The target was a helicase ATP-binding domain-containing protein from Obtectomera, or possibly one domain of it: MPAAILRSCGVKTNAIVSEPRRVAAIGLAERVASELGDEVGGLVGYQVRLQSKPPRPPCGTVLYCTSGILLRRLQSNPGLNGCSHVIIDEAHERDVNTDITLLLLKRALDINPELKVVIMSATLDVGVFKR

The starting design was a 75-residue minibinder: HSEIEREVVRVEEDEEGPIYGEIIFERGRPVAIIVSLSPRFRSRRKIVIPMRGEGVTVEALVEEARRVLELMRAQ

This is the structural model for those sequences.
Amino acid sequence: MPAAILRSCGVKTNAIVSEPRRVAAIGLAERVASELGDEVGGLVGYQVRLQSKPPRPPCGTVLYCTSGILLRRLQSNPGLNGCSHVIIDEAHERDVNTDITLLLLKRALDINPELKVVIMSATLDVGVFKR
Amino acid sequence: HSEIEREVVRVEEDEEGPIYGEIIFERGRPVAIIVSLSPRFRSRRKIVIPMRGEGVTVEALVEEARRVLELMRAQ
């Protein structure tokens, strides 16, 4: 999905994808970069605790990260200004950072209504958005 | 305030049948769509697409759900 977003939206897309585990964030960033014929740290990058190969502006970009990293970004940039898409993968994993992040994303949509949020889960009750 | 209005809508027709979404209302305003995926997406995944801003309609949520489904199929 993130690679398809880059293809359809062009270079103006800056997407953040939250994965529940650092291995998934790194592995998916590597797989997607390979599918695009690029290296990690170009159009597609990752950021996890203590290890990163972030994507490089001015290109449209995809950043894979863990929930803690996304939470930190929301704390410093509550509306995620400069980000076009946020994708929460495996939301059913329900760690503390994911729950807080979902609440902050609800507020981020109030601040930045043009932000596109997609939440994916296998078993989901998305109570935070149903209240 | 404890009751959430819900409306089930057809998002699109697929080879395996229709794909439905559930529109979530808050204080009478549509605020999200929940799409239930068929087994061909490897799992019974649900996709939640919240939307905020003036003029959010049921049709806008359905159109956004269609865009997301199209992007998922392009992978």
């Amino acid at each position: 999905m993130p690679a398809a977003i880059l293809r359809s939206c062009g270079v103006k897309t800056n997407a953040i994808v939250s994965e529940p585990r650092r291995v998934a964030a790194i592995g998916l960033a590597e797989r997607v970069a390979s599918e695009l014929g690029d290296e990690v740290g170009g159009l597609v990058g990752y950021q996890v605790r203590l290890q990163s190969k972030p994507p490089r502006p001015p290109c449209g970009t995809v950043l894979y990260c863990t929930s803690g990293i996304l939470l930190r970004r929301l704390q410093s940039n509550p509306g995620l200004n400069g980000c076009s898409h946020v994708i929460i993968d495996e939301a059913h994993e329900r760690d503390v950072n994911t729950d807080i992040t979902l609440l902050l994303l609800k507020r981020a949509l109030d601040i930045n209504p043009e932000l596109k949020v997609v939440i994916m889960s296998a078993t989901l009750d998305v109570g935070v958005f149903k209240r | 305030h404890s009751e959430i209005e819900r409306e089930v809508v057809r998002v699109e027709e697929d080879e395996e049948g229709p794909i439905y979404g559930e529109i979530i209302f808050e204080r009478g305003r549509p605020v999200a769509i929940i799409v239930s995926l068929s087994p061909r997406f490897r799992s019974r995944r649900k996709i939640v697409i919240p939307m905020r801003g003036e003029g959010v309609t049921v049709e806008a949520l359905v159109e956004e759900a269609r865009r997301v489904l199209e992007l998922m199929r392009a992978q």

The site centered on the target strand running from K116 to S121. The binder laid its fourth strand alongside, with backbone hydrogen bonds from its K46 to target S121 and from its V48 to target I119. Binder P50 rested against the target's hydrophobic L109, V117 and F129, while binder R45 and R52 formed salt bridges with target D89 and D110, respectively. The binder's helix covered target K116, V118, M1, A4 and I5. All structures and outcomes described here are a model's predictions, unverified by measurement.

Each design was built on the best one so far, called the baseline. The first changed K to H at binder position 46, and the predicted interaction with the target benefited. Histidine kept the backbone bond to target S121 and the contact with L124, and also reached T123. Nearby, binder S43 gained a backbone bond to target A122, so the compact ring may have helped this end of the strand settle. H46 was carried forward.

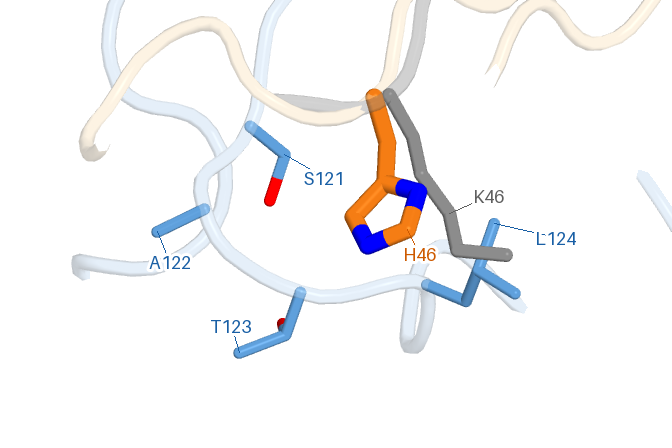
K to H at position 46 is shown with the old side chain in gray, the new one in orange, and target S121, A122, T123 and L124 in blue. Throughout, dashed lines are the polar contacts of just the one model drawn; some don't hold up in repeat predictions, and the text doesn't count them.

Changing S to D at position 43 and R to W at position 52, both in loops, pushed modelled binding sharply downward. S43 had bonded to the backbone of target S121 and A122, while R52 had leaned on target L109 and paired with D110. Tryptophan cannot make that salt bridge, but the variant could not be placed reliably, and neither change could be singled out.

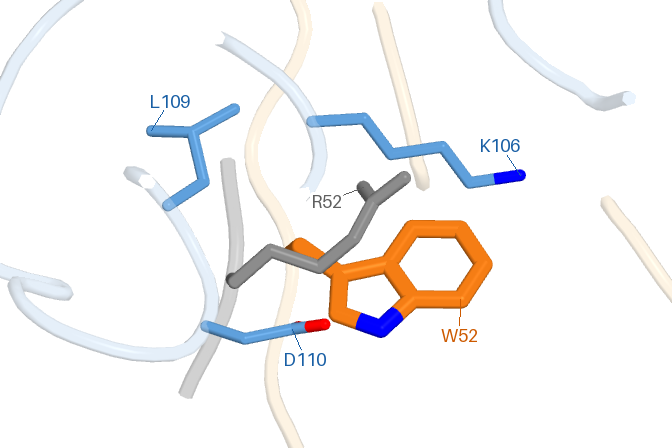
R to W at position 52 is shown with target K106, L109 and D110.

R to Y at position 44 seemed to diminish predicted affinity. This loop residue kept its contact with target M120 and added packing and a hydrogen bond with D89, and binder M51 met target K116. However, binder S43 lost its backbone bond to target A122, which may have mattered more than the gains.

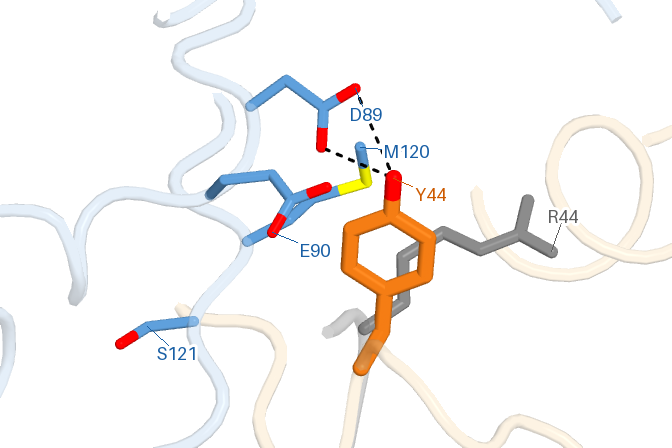
R to Y at position 44 is shown with target D89, E90, M120 and S121.

With R to M at position 42 and Q to V at position 75, the computed interaction suffered. Loop position 42 only grazed target A122 with either side chain. At the binder's tip, glutamine had rested on target M1, which the shorter valine hardly reached. That loss was a possible cause, though the changes were not tested separately.

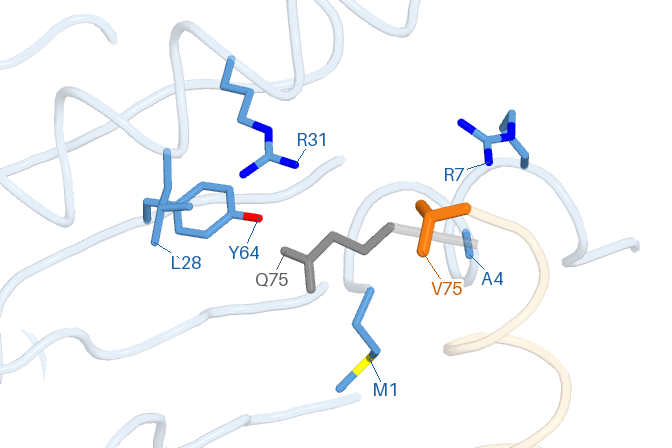
Q to V at position 75 is shown with target residues including M1, A4 and R7.

S to H at position 43, together with I to S at position 47, drove expected binding steeply downward. No dependable arrangement of the complex emerged. Histidine may have crowded the loop that met target S121 and A122. Although I47 had only brushed target V118, I119 and M120, isoleucine favors a strand conformation, so serine may also have loosened the pairing strand.

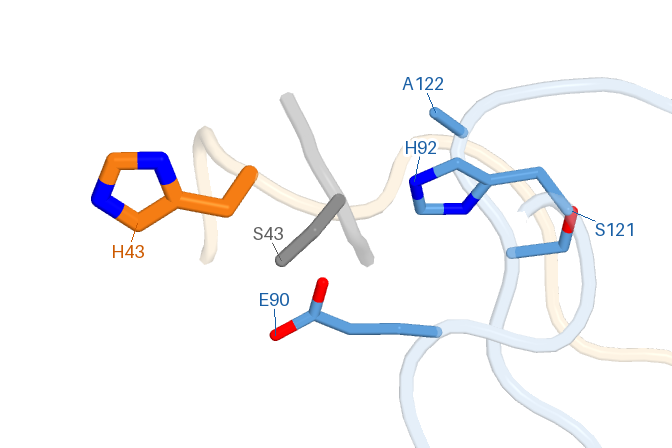
S to H at position 43 is overlaid on the baseline's pose, beside target E90, H92, S121 and A122.

I to Y at position 47 and E to R at position 64 appeared to diminish predicted affinity greatly. The model found no convincing placement, leaving no new contacts to inspect. E64, on the binder's helix, had lain at the edge of contact with target K116, where arginine would bring like charges together. The bulky tyrosine on the strand could equally have contributed.

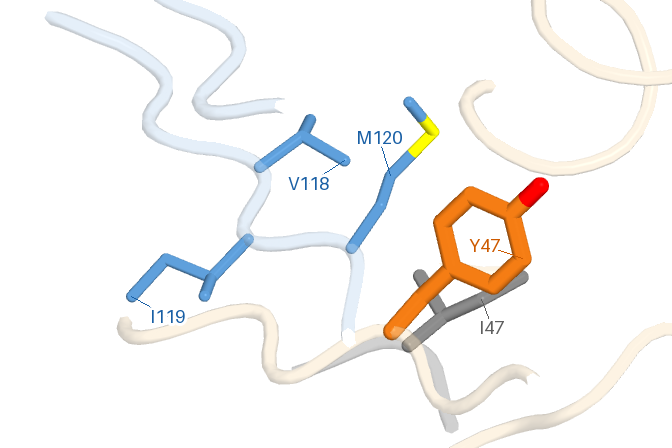
I to Y at position 47 is shown with target V118, I119 and M120.

The next design changed I to M at position 34 and V to F at position 48, and the modelled interaction benefited. On the third strand, methionine lay against target L124 and V126, where isoleucine had merely skimmed L124. Phenylalanine kept the backbone bond to target I119 and set its ring against I119, V126 and F129. Binder I49 and E64 also closed in on target V118 and K116, respectively. The larger nonpolar side chains probably filled this hydrophobic patch better, and both entered the baseline.

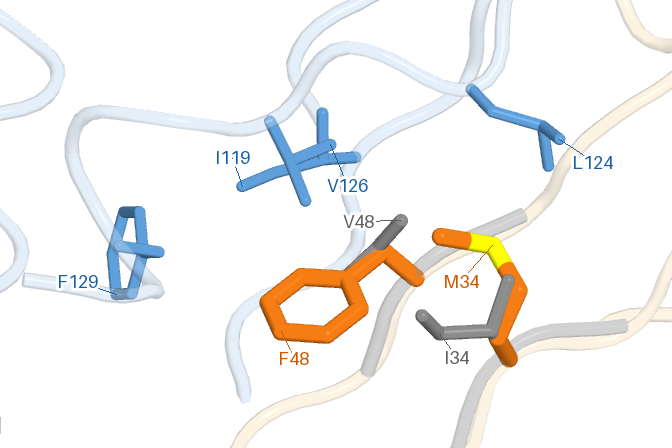
V to F at position 48 and I to M at position 34 are shown with target I119, L124, V126 and F129.

H to P at position 46 and A to S at position 74 sent predicted binding far downward. The binder adopted another pose. Position 46 gave up target S121 through L124 for a faint touch on V117, and helix position 74 drifted from the fringe of target M1 to that of L103. Proline has no backbone NH to donate and fits strands poorly, making it the likelier culprit.

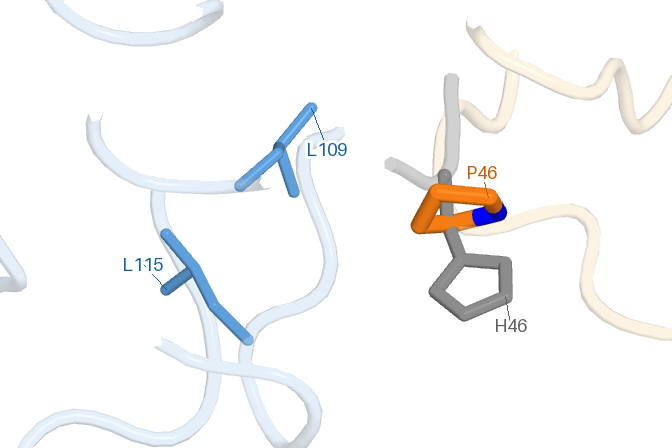
H to P at position 46 is shown near target L109 and L115, with the baseline binder overlaid on the variant's pose.

P to E at position 50 seemed to lower computed affinity. Proline had nestled against target L109, V117 and F129, whereas glutamate made backbone bonds with I119 and S121 in a different pose. Freeing a backbone NH may have let the strand pair at another place along the target.

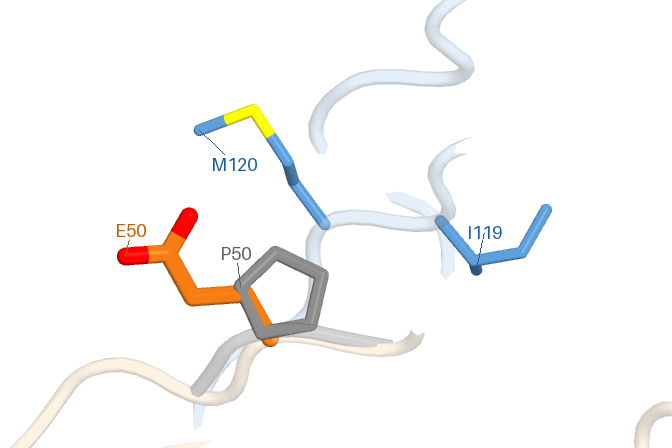
P to E at position 50 is shown near target I119 and M120, with the baseline binder overlaid on the variant's pose.

After R to F at position 67 and L to P at position 71, both in the helix, the predicted interaction was essentially unaffected. Phenylalanine lay against target I5 and H85, where arginine had scarcely reached H85. Proline kept leucine's contact with target A4 but lost M1 and I5. Gain and loss may have cancelled, and neither change was kept.

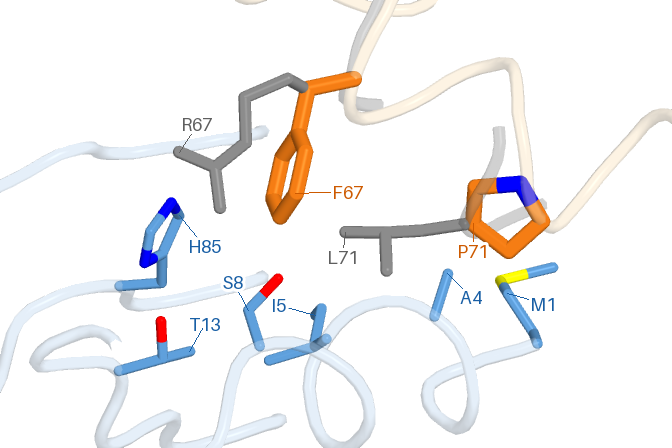
L to P at position 71 and R to F at position 67 are shown with target residues including M1, A4, I5 and H85.

Combining I to S at position 47 with E to R at position 64 pushed modelled binding strongly downward. The binder had no reliable placement, as in the earlier designs containing either change. E64 now sat against target K116 in the baseline, so repulsion was plausible, but so was a weakened strand opposite target V118 to M120. Neither change was tested alone.

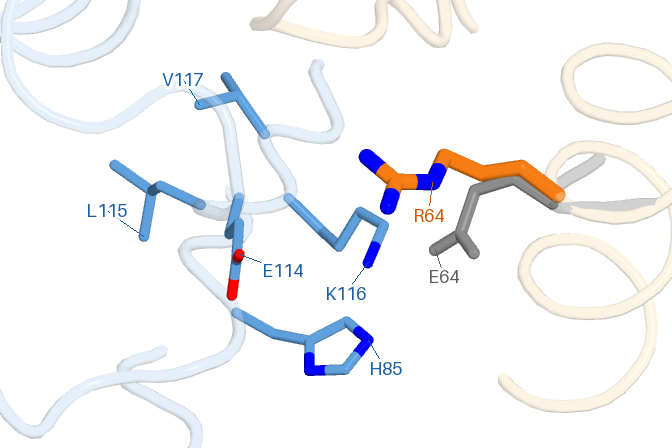
E to R at position 64 is overlaid on the baseline's pose, beside target H85 and E114 through V117.

S to P at position 36 appeared to diminish expected affinity. This third-strand position lost its light touch on target L124. Binder R45 gained salt bridges to target D89 and E90 and contact with S121, but binder R44 lost its bridge to D89. Binder M34 also left target V126, and binder S43 lost its bond to target A122. Proline may have distorted the strand and the loop beyond it.

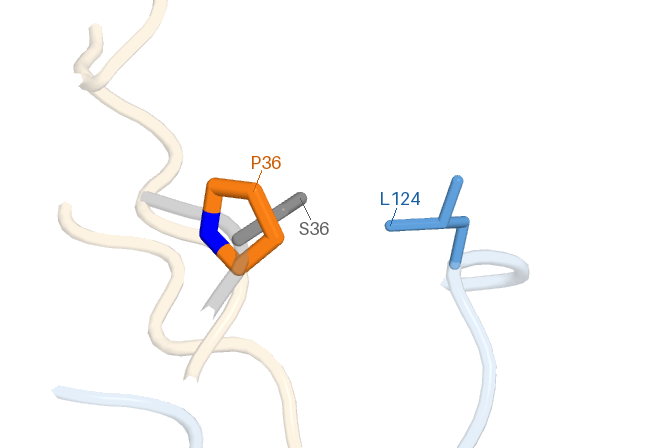
S to P at position 36 is shown with target L124.

With F to V at position 48 and P to L at position 50, the computed interaction was about the same. Valine kept the backbone bond to target I119 but surrendered the ring's packing, and binder H46 lost contact with target A122. Leucine covered target L109, V117 and F129 as proline had, and added a backbone bond to V117 that perhaps offset the losses. The baseline stayed as it was.

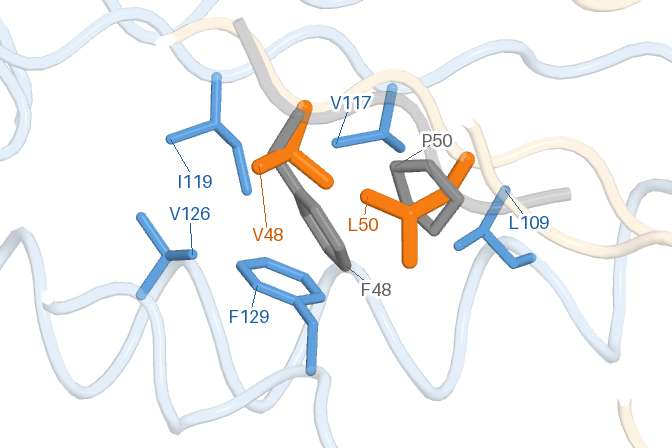
P to L at position 50 and F to V at position 48 are shown with target L109, V117, I119, V126 and F129.

S to D at position 36 moved predicted binding downward. Aspartate made no lasting contact with the target. Binder R44 left target D89 and M120 for A122, and binder S43 again lost its bond to A122. Since side chains as unlike as proline and aspartate had similar effects, serine probably helped support the neighboring loop.

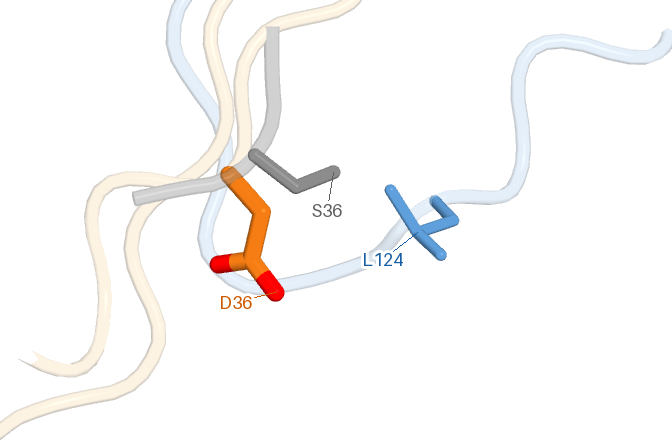
S to D at position 36 is shown with target L124.

P to E at position 50 with L to Q at position 71 seemed to enhance modelled affinity. This time glutamate stayed against target L109 and F129 and made a backbone bond to V117, extending the strand pairing. Glutamine retained target M1 but released A4 and I5. Binder E64 gained a salt bridge to target K116, although binder R67 brought a like charge near that lysine. Glutamate alone had fared worse on this same baseline, so Q71 made the difference in that setting, though its own contacts did not explain how. Both changes were carried forward.

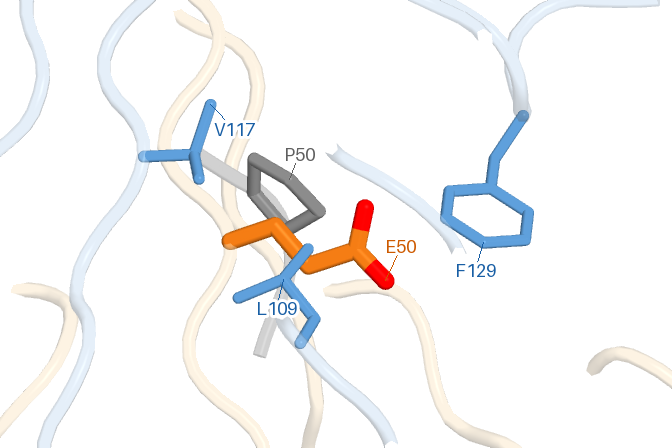
P to E at position 50 is shown with target L109, V117 and F129.

With R to G at position 6 and E to A at position 26, the predicted interaction suffered badly. The pose changed, yet R6 had only brushed target R131, and E26, G6 and A26 made no persistent target contact. The contacts therefore offered no explanation. These positions lay in the first and second strands, where the changes may have unsettled the binder's own sheet.

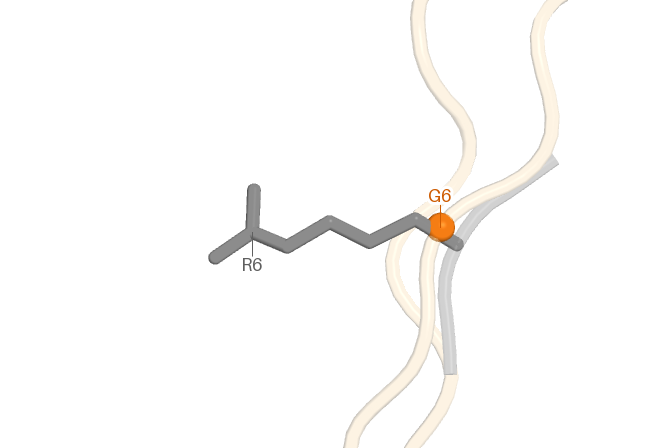
R to G at position 6 is shown with the baseline binder overlaid on the variant's pose.

The best design overall carried M34, H46, F48, E50 and Q71, had a confidently modelled interface, and was predicted to bind far better than the start: HSEIEREVVRVEEDEEGPIYGEIIFERGRPVAIMVSLSPRFRSRRHIFIEMRGEGVTVEALVEEARRVLEQMRAQ

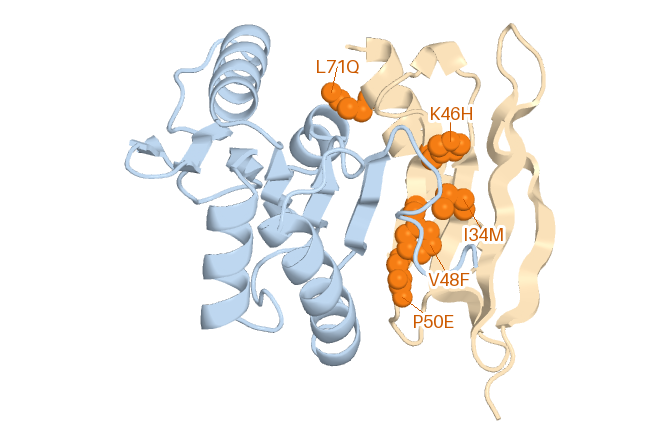
The whole final complex is shown with the target in pale blue, the binder in pale orange, and the side chains that differ from the start as orange spheres.

Against this target, the predictions favored a binder whose backbone paired along V117 to A122, here through binder positions 43, 45, 46, 48 and 50. Histidine suited position 46, beside target A122 to L124, and large nonpolar side chains at 34 and 48 together suited the patch formed by target I119, L124 and F129. Position 50 did best covering target L109 and F129 while bonding to the backbone of V117, which glutamate achieved only alongside Q71. Around this core, binder R44, R52, E64 and E70 offered complementary charges to target D89, D110, K116 and R7, respectively.

The predictions also favored keeping binder S36 and R44, whose replacements each cost the bond between binder S43 and target A122. On the less certain evidence of paired changes, they argued against proline at 46, arginine at 64, replacing S43, I47 or R52, and trimming side chains from the binder's outlying strands. Added contacts tended to pay off only when the backbone pairing stayed in place.